Student: Which surface of the target, a Rieske domain-containing protein, does this antibody Fv cover? Here are the starting sequences.

Target: MLYPVCKIDDIKDNSMMLFKINHNGKILDIIIGKINQKLFACNNHCPHMGASLSKSELIPQDNRIICYLHDFEYDLFSGKLMKIPEQWQSQNQEWKKSGNLILYKVIESDDGRLSVDIH

Antibody: VH: QVQLVQSGAEVKKPGSSVKVSCKASGYTGPNNIINWVRQAPGQGLEWMGEINLNILNTYYNEKFKAKATITADKSTSTAYMELSSLRSEDTAVYYCARGLPGFGHSFGYWGQGTTVTVSS VL: DIQMTQSPSSLSASVGDRVTITCRASQDIYGHLNWYQQKPGKAPKLLIYYASTLQSGVPSRFSGSGSGTDFTFTISSLQPEDIATYFCQQAYSDVVTFGGGTKVEIK

Tutor: It covers loops bearing Met49, Tyr68 and Leu69, strand residues Glu57 and Asp71, and helical residues Lys55 and Trp88. Antibody residues carry HC or LC, for heavy or light chain, and are numbered sequentially along each; unlabelled residues are the target's. Every structure and binding effect here is a computed, presumably reasonable guess, not a measurement.

Student: The first round pairs HC G104P with LC D94N. HC Gly104 makes a backbone hydrogen bond with Leu69, and LC Asp94 hydrogen-bonds to Ser52 and Tyr68. What happens?

Tutor: The pair ranks far worse, with no reliable pose. Proline lacks a backbone NH and asparagine drops a charge, so either could be responsible.

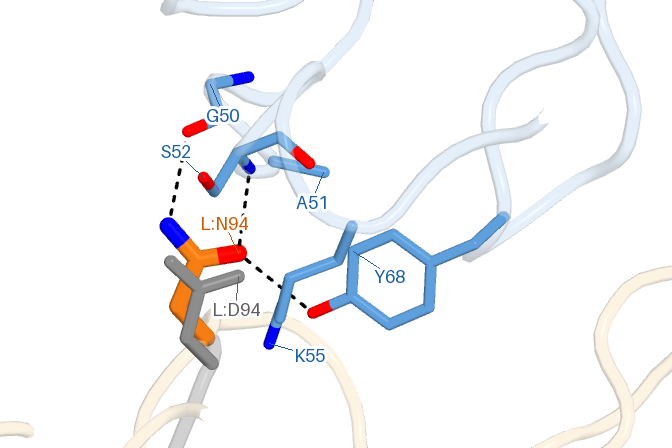
LC D94N near Ser52, Lys55 and Tyr68, with the old side chain gray, the new one orange and target residues blue. Here and below, any dashes link polar atoms that lie close in one sampled model; some don't hold up in repeat predictions, and the text doesn't count them.

Student: What about LC Y50W? That tyrosine rests against Trp88, Gln91 and Trp95.

Tutor: It underperforms in silico. Tryptophan keeps Gln91 and Trp95 but loses Trp88, perhaps because the larger ring sits differently.

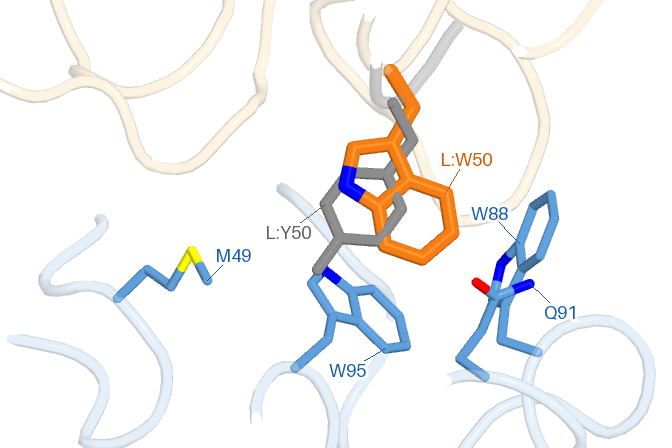
LC Y50W with Trp88, Gln91 and Trp95.

Student: And HC G102L, where the glycine backbone hydrogen-bonds to Asp71 and Trp88?

Tutor: That swap is predicted to impair binding severely, and no trustworthy pose emerges. A backbone lying this close to the target probably leaves little room for a side chain.

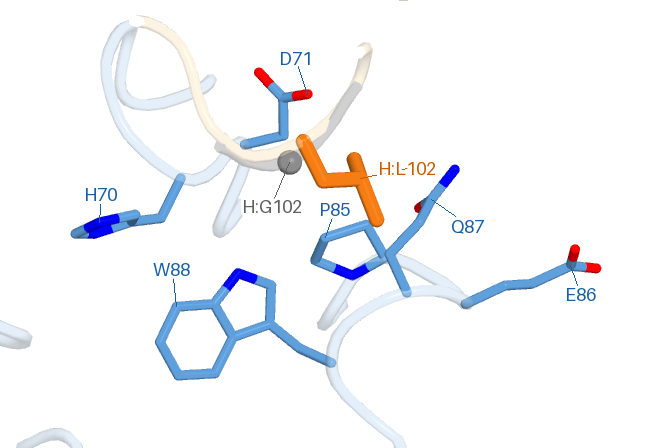
HC G102L laid onto the parent's pose, near Asp71 and Trp88.

Student: Suppose that glycine becomes serine, HC G102S, while LC D94T replaces the aspartate bonded to Ser52 and Tyr68?

Tutor: This also ranks far worse, without a dependable pose. Even serine may crowd the site or alter the loop's turn, but the lost aspartate could equally explain it.

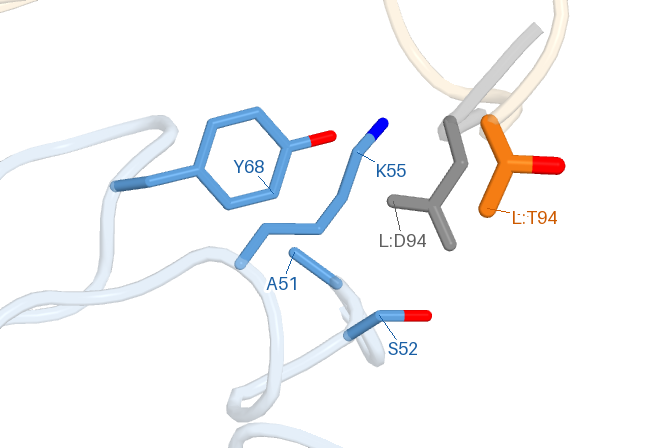
LC D94T laid onto the parent's pose, near Ser52 and Tyr68.

Student: Next come HC I55L and LC Y92L. The isoleucine lies against Glu57, the tyrosine against Met49.

Tutor: Together they are predicted to improve binding, and both enter the parent sequence. Each leucine keeps its predecessor's partner. Leucine plausibly suits Met49's flexible, nonpolar side chain, but the contacts don't explain the gain or show which swap matters.

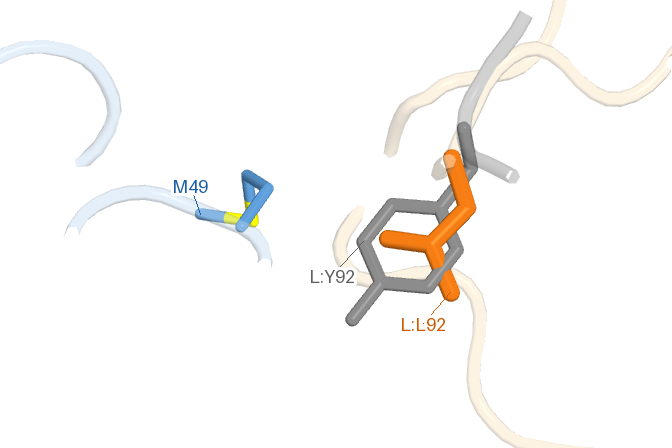
LC Y92L beside Met49.

Student: How does HC P30M fare? The proline leans on Ile66.

Tutor: It is predicted to be strongly deleterious. Methionine still reaches Ile66, but neighboring HC Asn31 trades its contacts with Glu57, Cys67 and the Tyr68 ring for a bond to Tyr68's backbone. Proline's rigidity probably holds this loop in register.

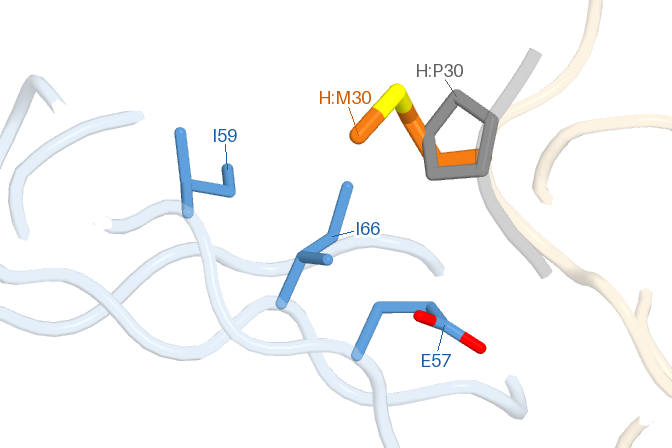
HC P30M with Glu57, Ile59 and Ile66.

Student: LC Y49T changes a framework tyrosine that touches Trp88 in the current parent. What follows?

Tutor: It underperforms badly in silico. Threonine makes no lasting target contact, and LC His32 loses Met49. The short side chain presumably cannot replace an aromatic ring against Trp88.

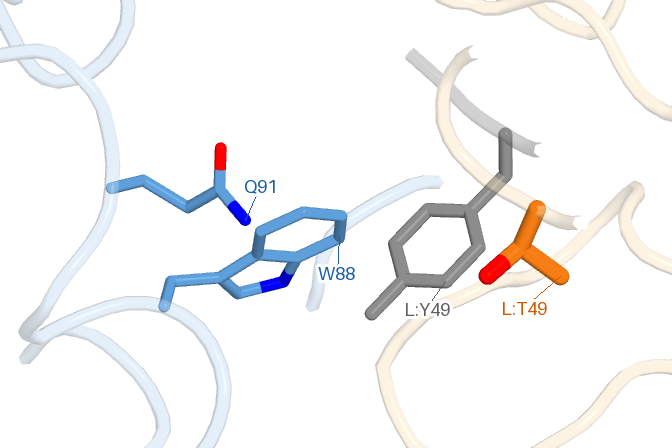
LC Y49T near Trp88 and Gln91.

Student: What does LC D94Y do alone, given the aspartate's bonds to Ser52 and Tyr68?

Tutor: It is predicted to diminish binding sharply. Tyrosine settles against Gly50 and Ala51 without those hydrogen bonds, and HC His105 loses Tyr68. Added bulk seems a poor substitute for a compact carboxylate accepting bonds from two hydroxyls.

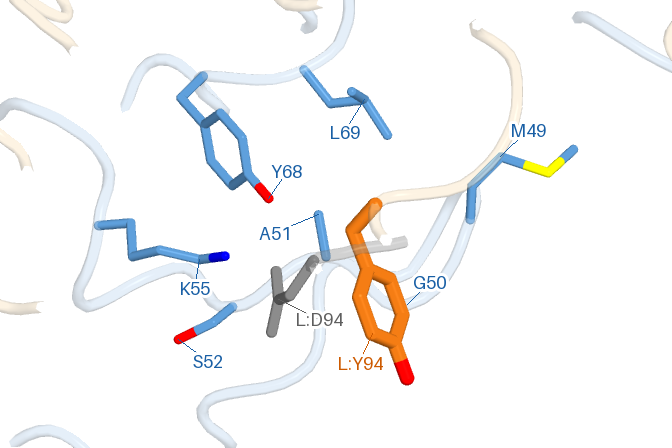
LC D94Y with Gly50, Ala51, Ser52 and Tyr68.

Student: Then LC D94E replaces that same aspartate, alongside HC N31R. The asparagine hydrogen-bonds to Glu57, Cys67 and Asp71 and lies against Tyr68.

Tutor: The combination ranks far worse and yields no credible pose. Glutamate keeps the charge and arginine might complement the nearby acids, but both are longer and may overshoot closely spaced partners. Their effects can't be separated.

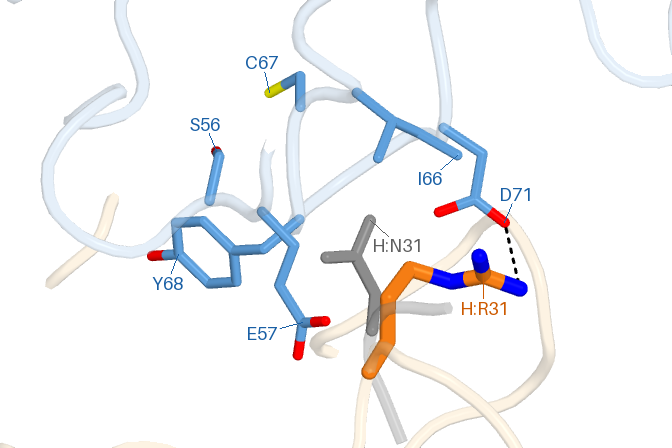
HC N31R near Glu57, Cys67, Tyr68 and Asp71.

Student: LC Y50W returns, now in the parent with the two leucines, where the tyrosine's only steady partner is Trp95. And here?

Tutor: Here it is predicted to be neutral, and the tyrosine stays. Tryptophan touches both Trp88 and Trp95. Its fit seems to depend on context, with no advantage in either setting.

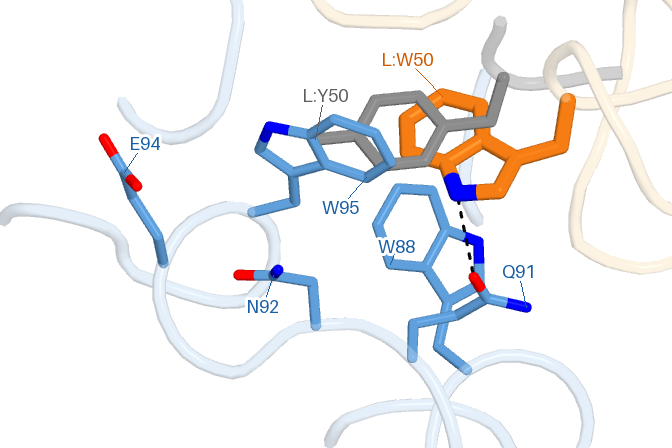
LC Y50W with Trp88, Glu94 and Trp95.

Student: What of HC P30S with HC Y59D? The proline meets Ile66; the tyrosine lies along Lys55 and bonds to Ser54's backbone.

Tutor: They are predicted to impair binding heavily, leaving no convincing pose. Serine may loosen the loop, and aspartate, though opposite in charge to Lys55, lacks the ring's reach and surface. Either could be the cause.

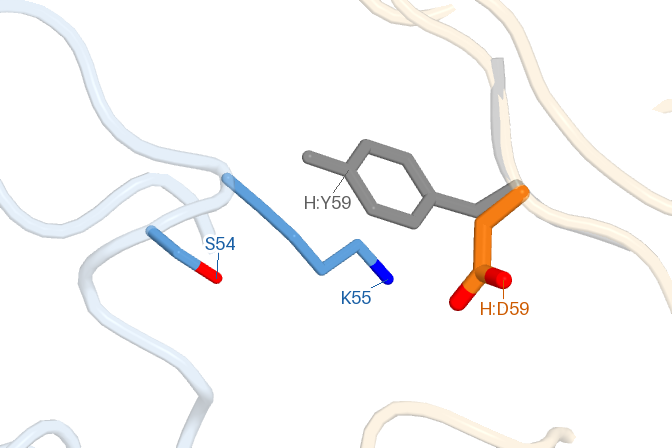
HC Y59D laid onto the parent's pose, near Ser54 and Lys55.

Student: Now LC H32L. The histidine touches Met49 and His70 and hydrogen-bonds to the latter.

Tutor: It outperforms the parent in silico and is carried forward. Leucine gives up the hydrogen bond but keeps both partners and adds Trp95, although LC Tyr30 and LC Leu92 lose Met49. This largely nonpolar patch may reward hydrophobic fit more than a polar bond.

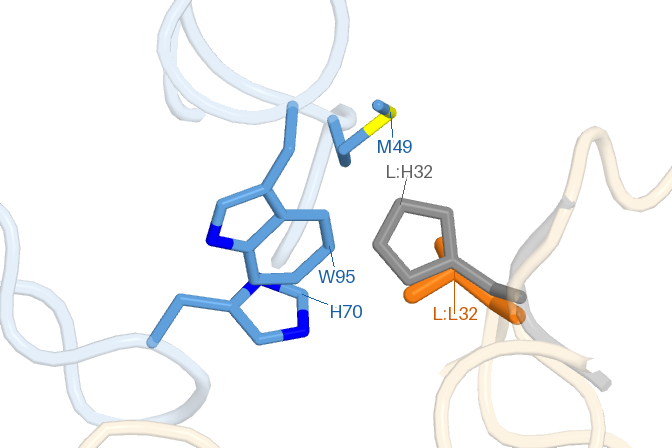
LC H32L with Met49, His70 and Trp95.

Student: How about HC N32R plus HC Y59F? The asparagine only grazes Glu57, and the tyrosine now just rests on Lys55.

Tutor: The predicted effect is strongly deleterious. Arginine still only grazes Glu57, and phenylalanine touches Ser54 and Lys55, but HC Asn31 loses its bonds to Cys67 and Asp71. The arginine may disturb its neighbor, though the missing tyrosine hydroxyl could also matter.

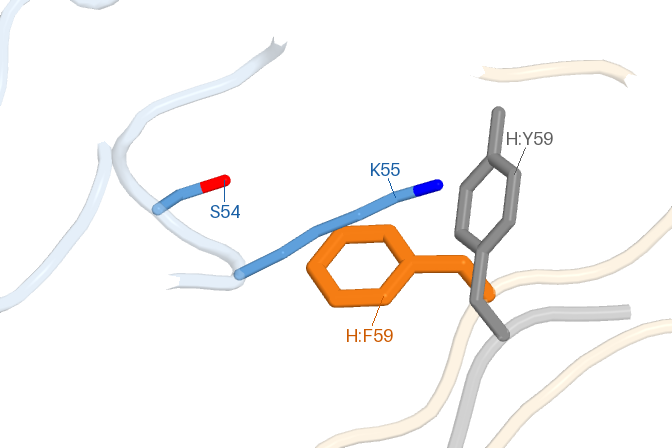
HC Y59F beside Ser54 and Lys55.

Student: HC P30S again replaces the proline on Ile66, this time with LC A91M, whose alanine just brushes Leu69. The result?

Tutor: It ranks far worse, with no pose to rely on. Methionine may crowd Leu69, or serine may relax the loop. Every variant lacking this proline has fared poorly, though serine never appears alone.

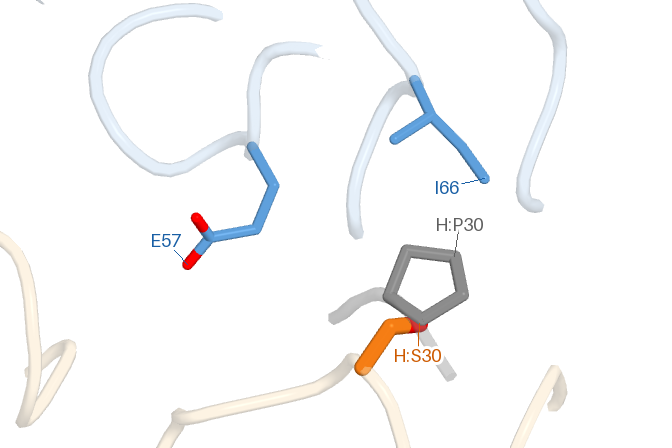
HC P30S near Glu57 and Ile66.

Student: And HC T58S with LC G31K, where neither original residue holds a steady target contact?

Tutor: These are predicted to boost binding, and both join the parent sequence. Serine stays off the target, while lysine comes just within reach of Glu94, possibly adding charge attraction. HC Gly102 and LC Tyr50 regain Trp88, while contacts with Trp95 recede. Neither swap can be credited alone.

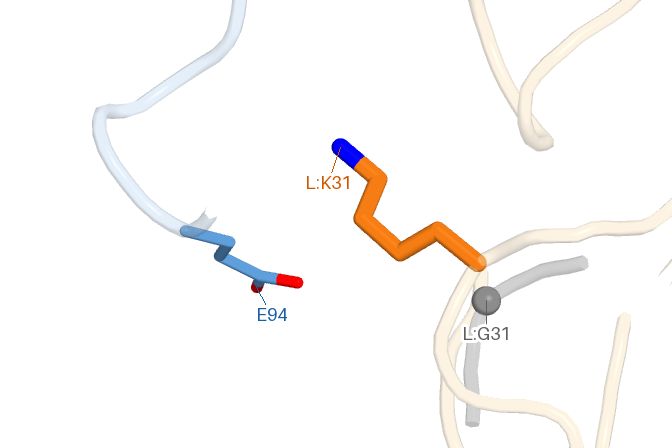
LC G31K near Glu94.

Student: What about LC D94S? The aspartate bonds to Ser52 and Tyr68 and now also touches Lys55.

Tutor: It underperforms in silico. Serine only skims Lys55 and Tyr68, the aspartate's hydrogen bonds vanish, and HC His105 loses Tyr68. Short and uncharged, serine probably cannot span this polar cluster.

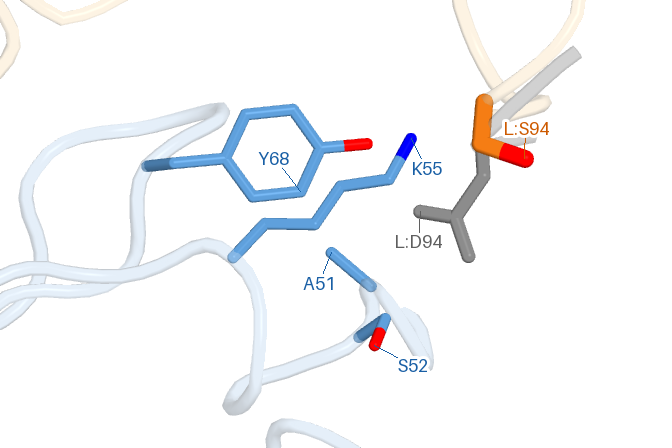
LC D94S with Ser52, Lys55 and Tyr68.

Student: Which design comes out best overall?

Tutor: The one carrying HC I55L and T58S with LC G31K, H32L and Y92L. It ranks far better than the start, and its predicted interface is confident.

Final sequence: VH: QVQLVQSGAEVKKPGSSVKVSCKASGYTGPNNIINWVRQAPGQGLEWMGEINLNLLNSYYNEKFKAKATITADKSTSTAYMELSSLRSEDTAVYYCARGLPGFGHSFGYWGQGTTVTVSS VL: DIQMTQSPSSLSASVGDRVTITCRASQDIYKLLNWYQQKPGKAPKLLIYYASTLQSGVPSRFSGSGSGTDFTFTISSLQPEDIATYFCQQALSDVVTFGGGTKVEIK

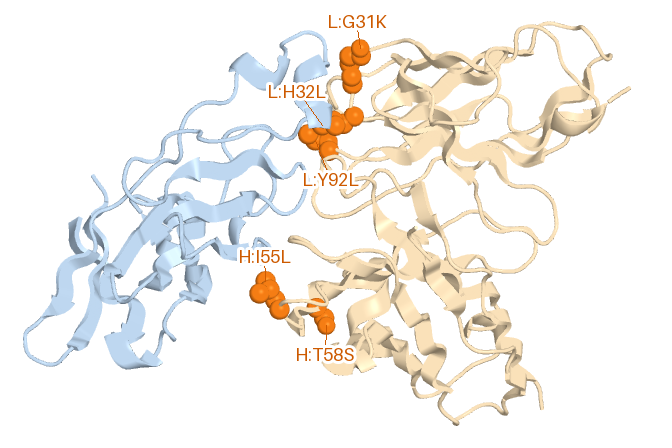
The final complex, with the target pale blue, the antibody pale orange and side chains that differ from the start as orange spheres.

Student: So what does this target want from a binder?

Tutor: The predictions favor compact, well-placed polar groups: HC Asn31 among Glu57, Cys67 and Asp71, and LC Asp94 at Ser52 and Tyr68. They favor HC Pro30 on Ile66, and glycines at HC 102 and 104, whose backbones bond directly to the target. The salt bridge from HC Glu50 to Lys55 and the bonds from HC Asn52 and HC Asn54 to Glu57 persist too, though no swap probes them.

Around Met49, the models prefer leucine at LC 32 and accommodate it at LC 92. Near Trp88 they favor keeping aromatic rings, especially LC Tyr49, with nothing gained by enlarging LC Tyr50. HC Tyr59 on Lys55 and LC Lys31 near Glu94 are favored only on evidence from paired swaps. They argue against adding side chains to those glycines, replacing the proline, or changing the size or charge of the polar anchors.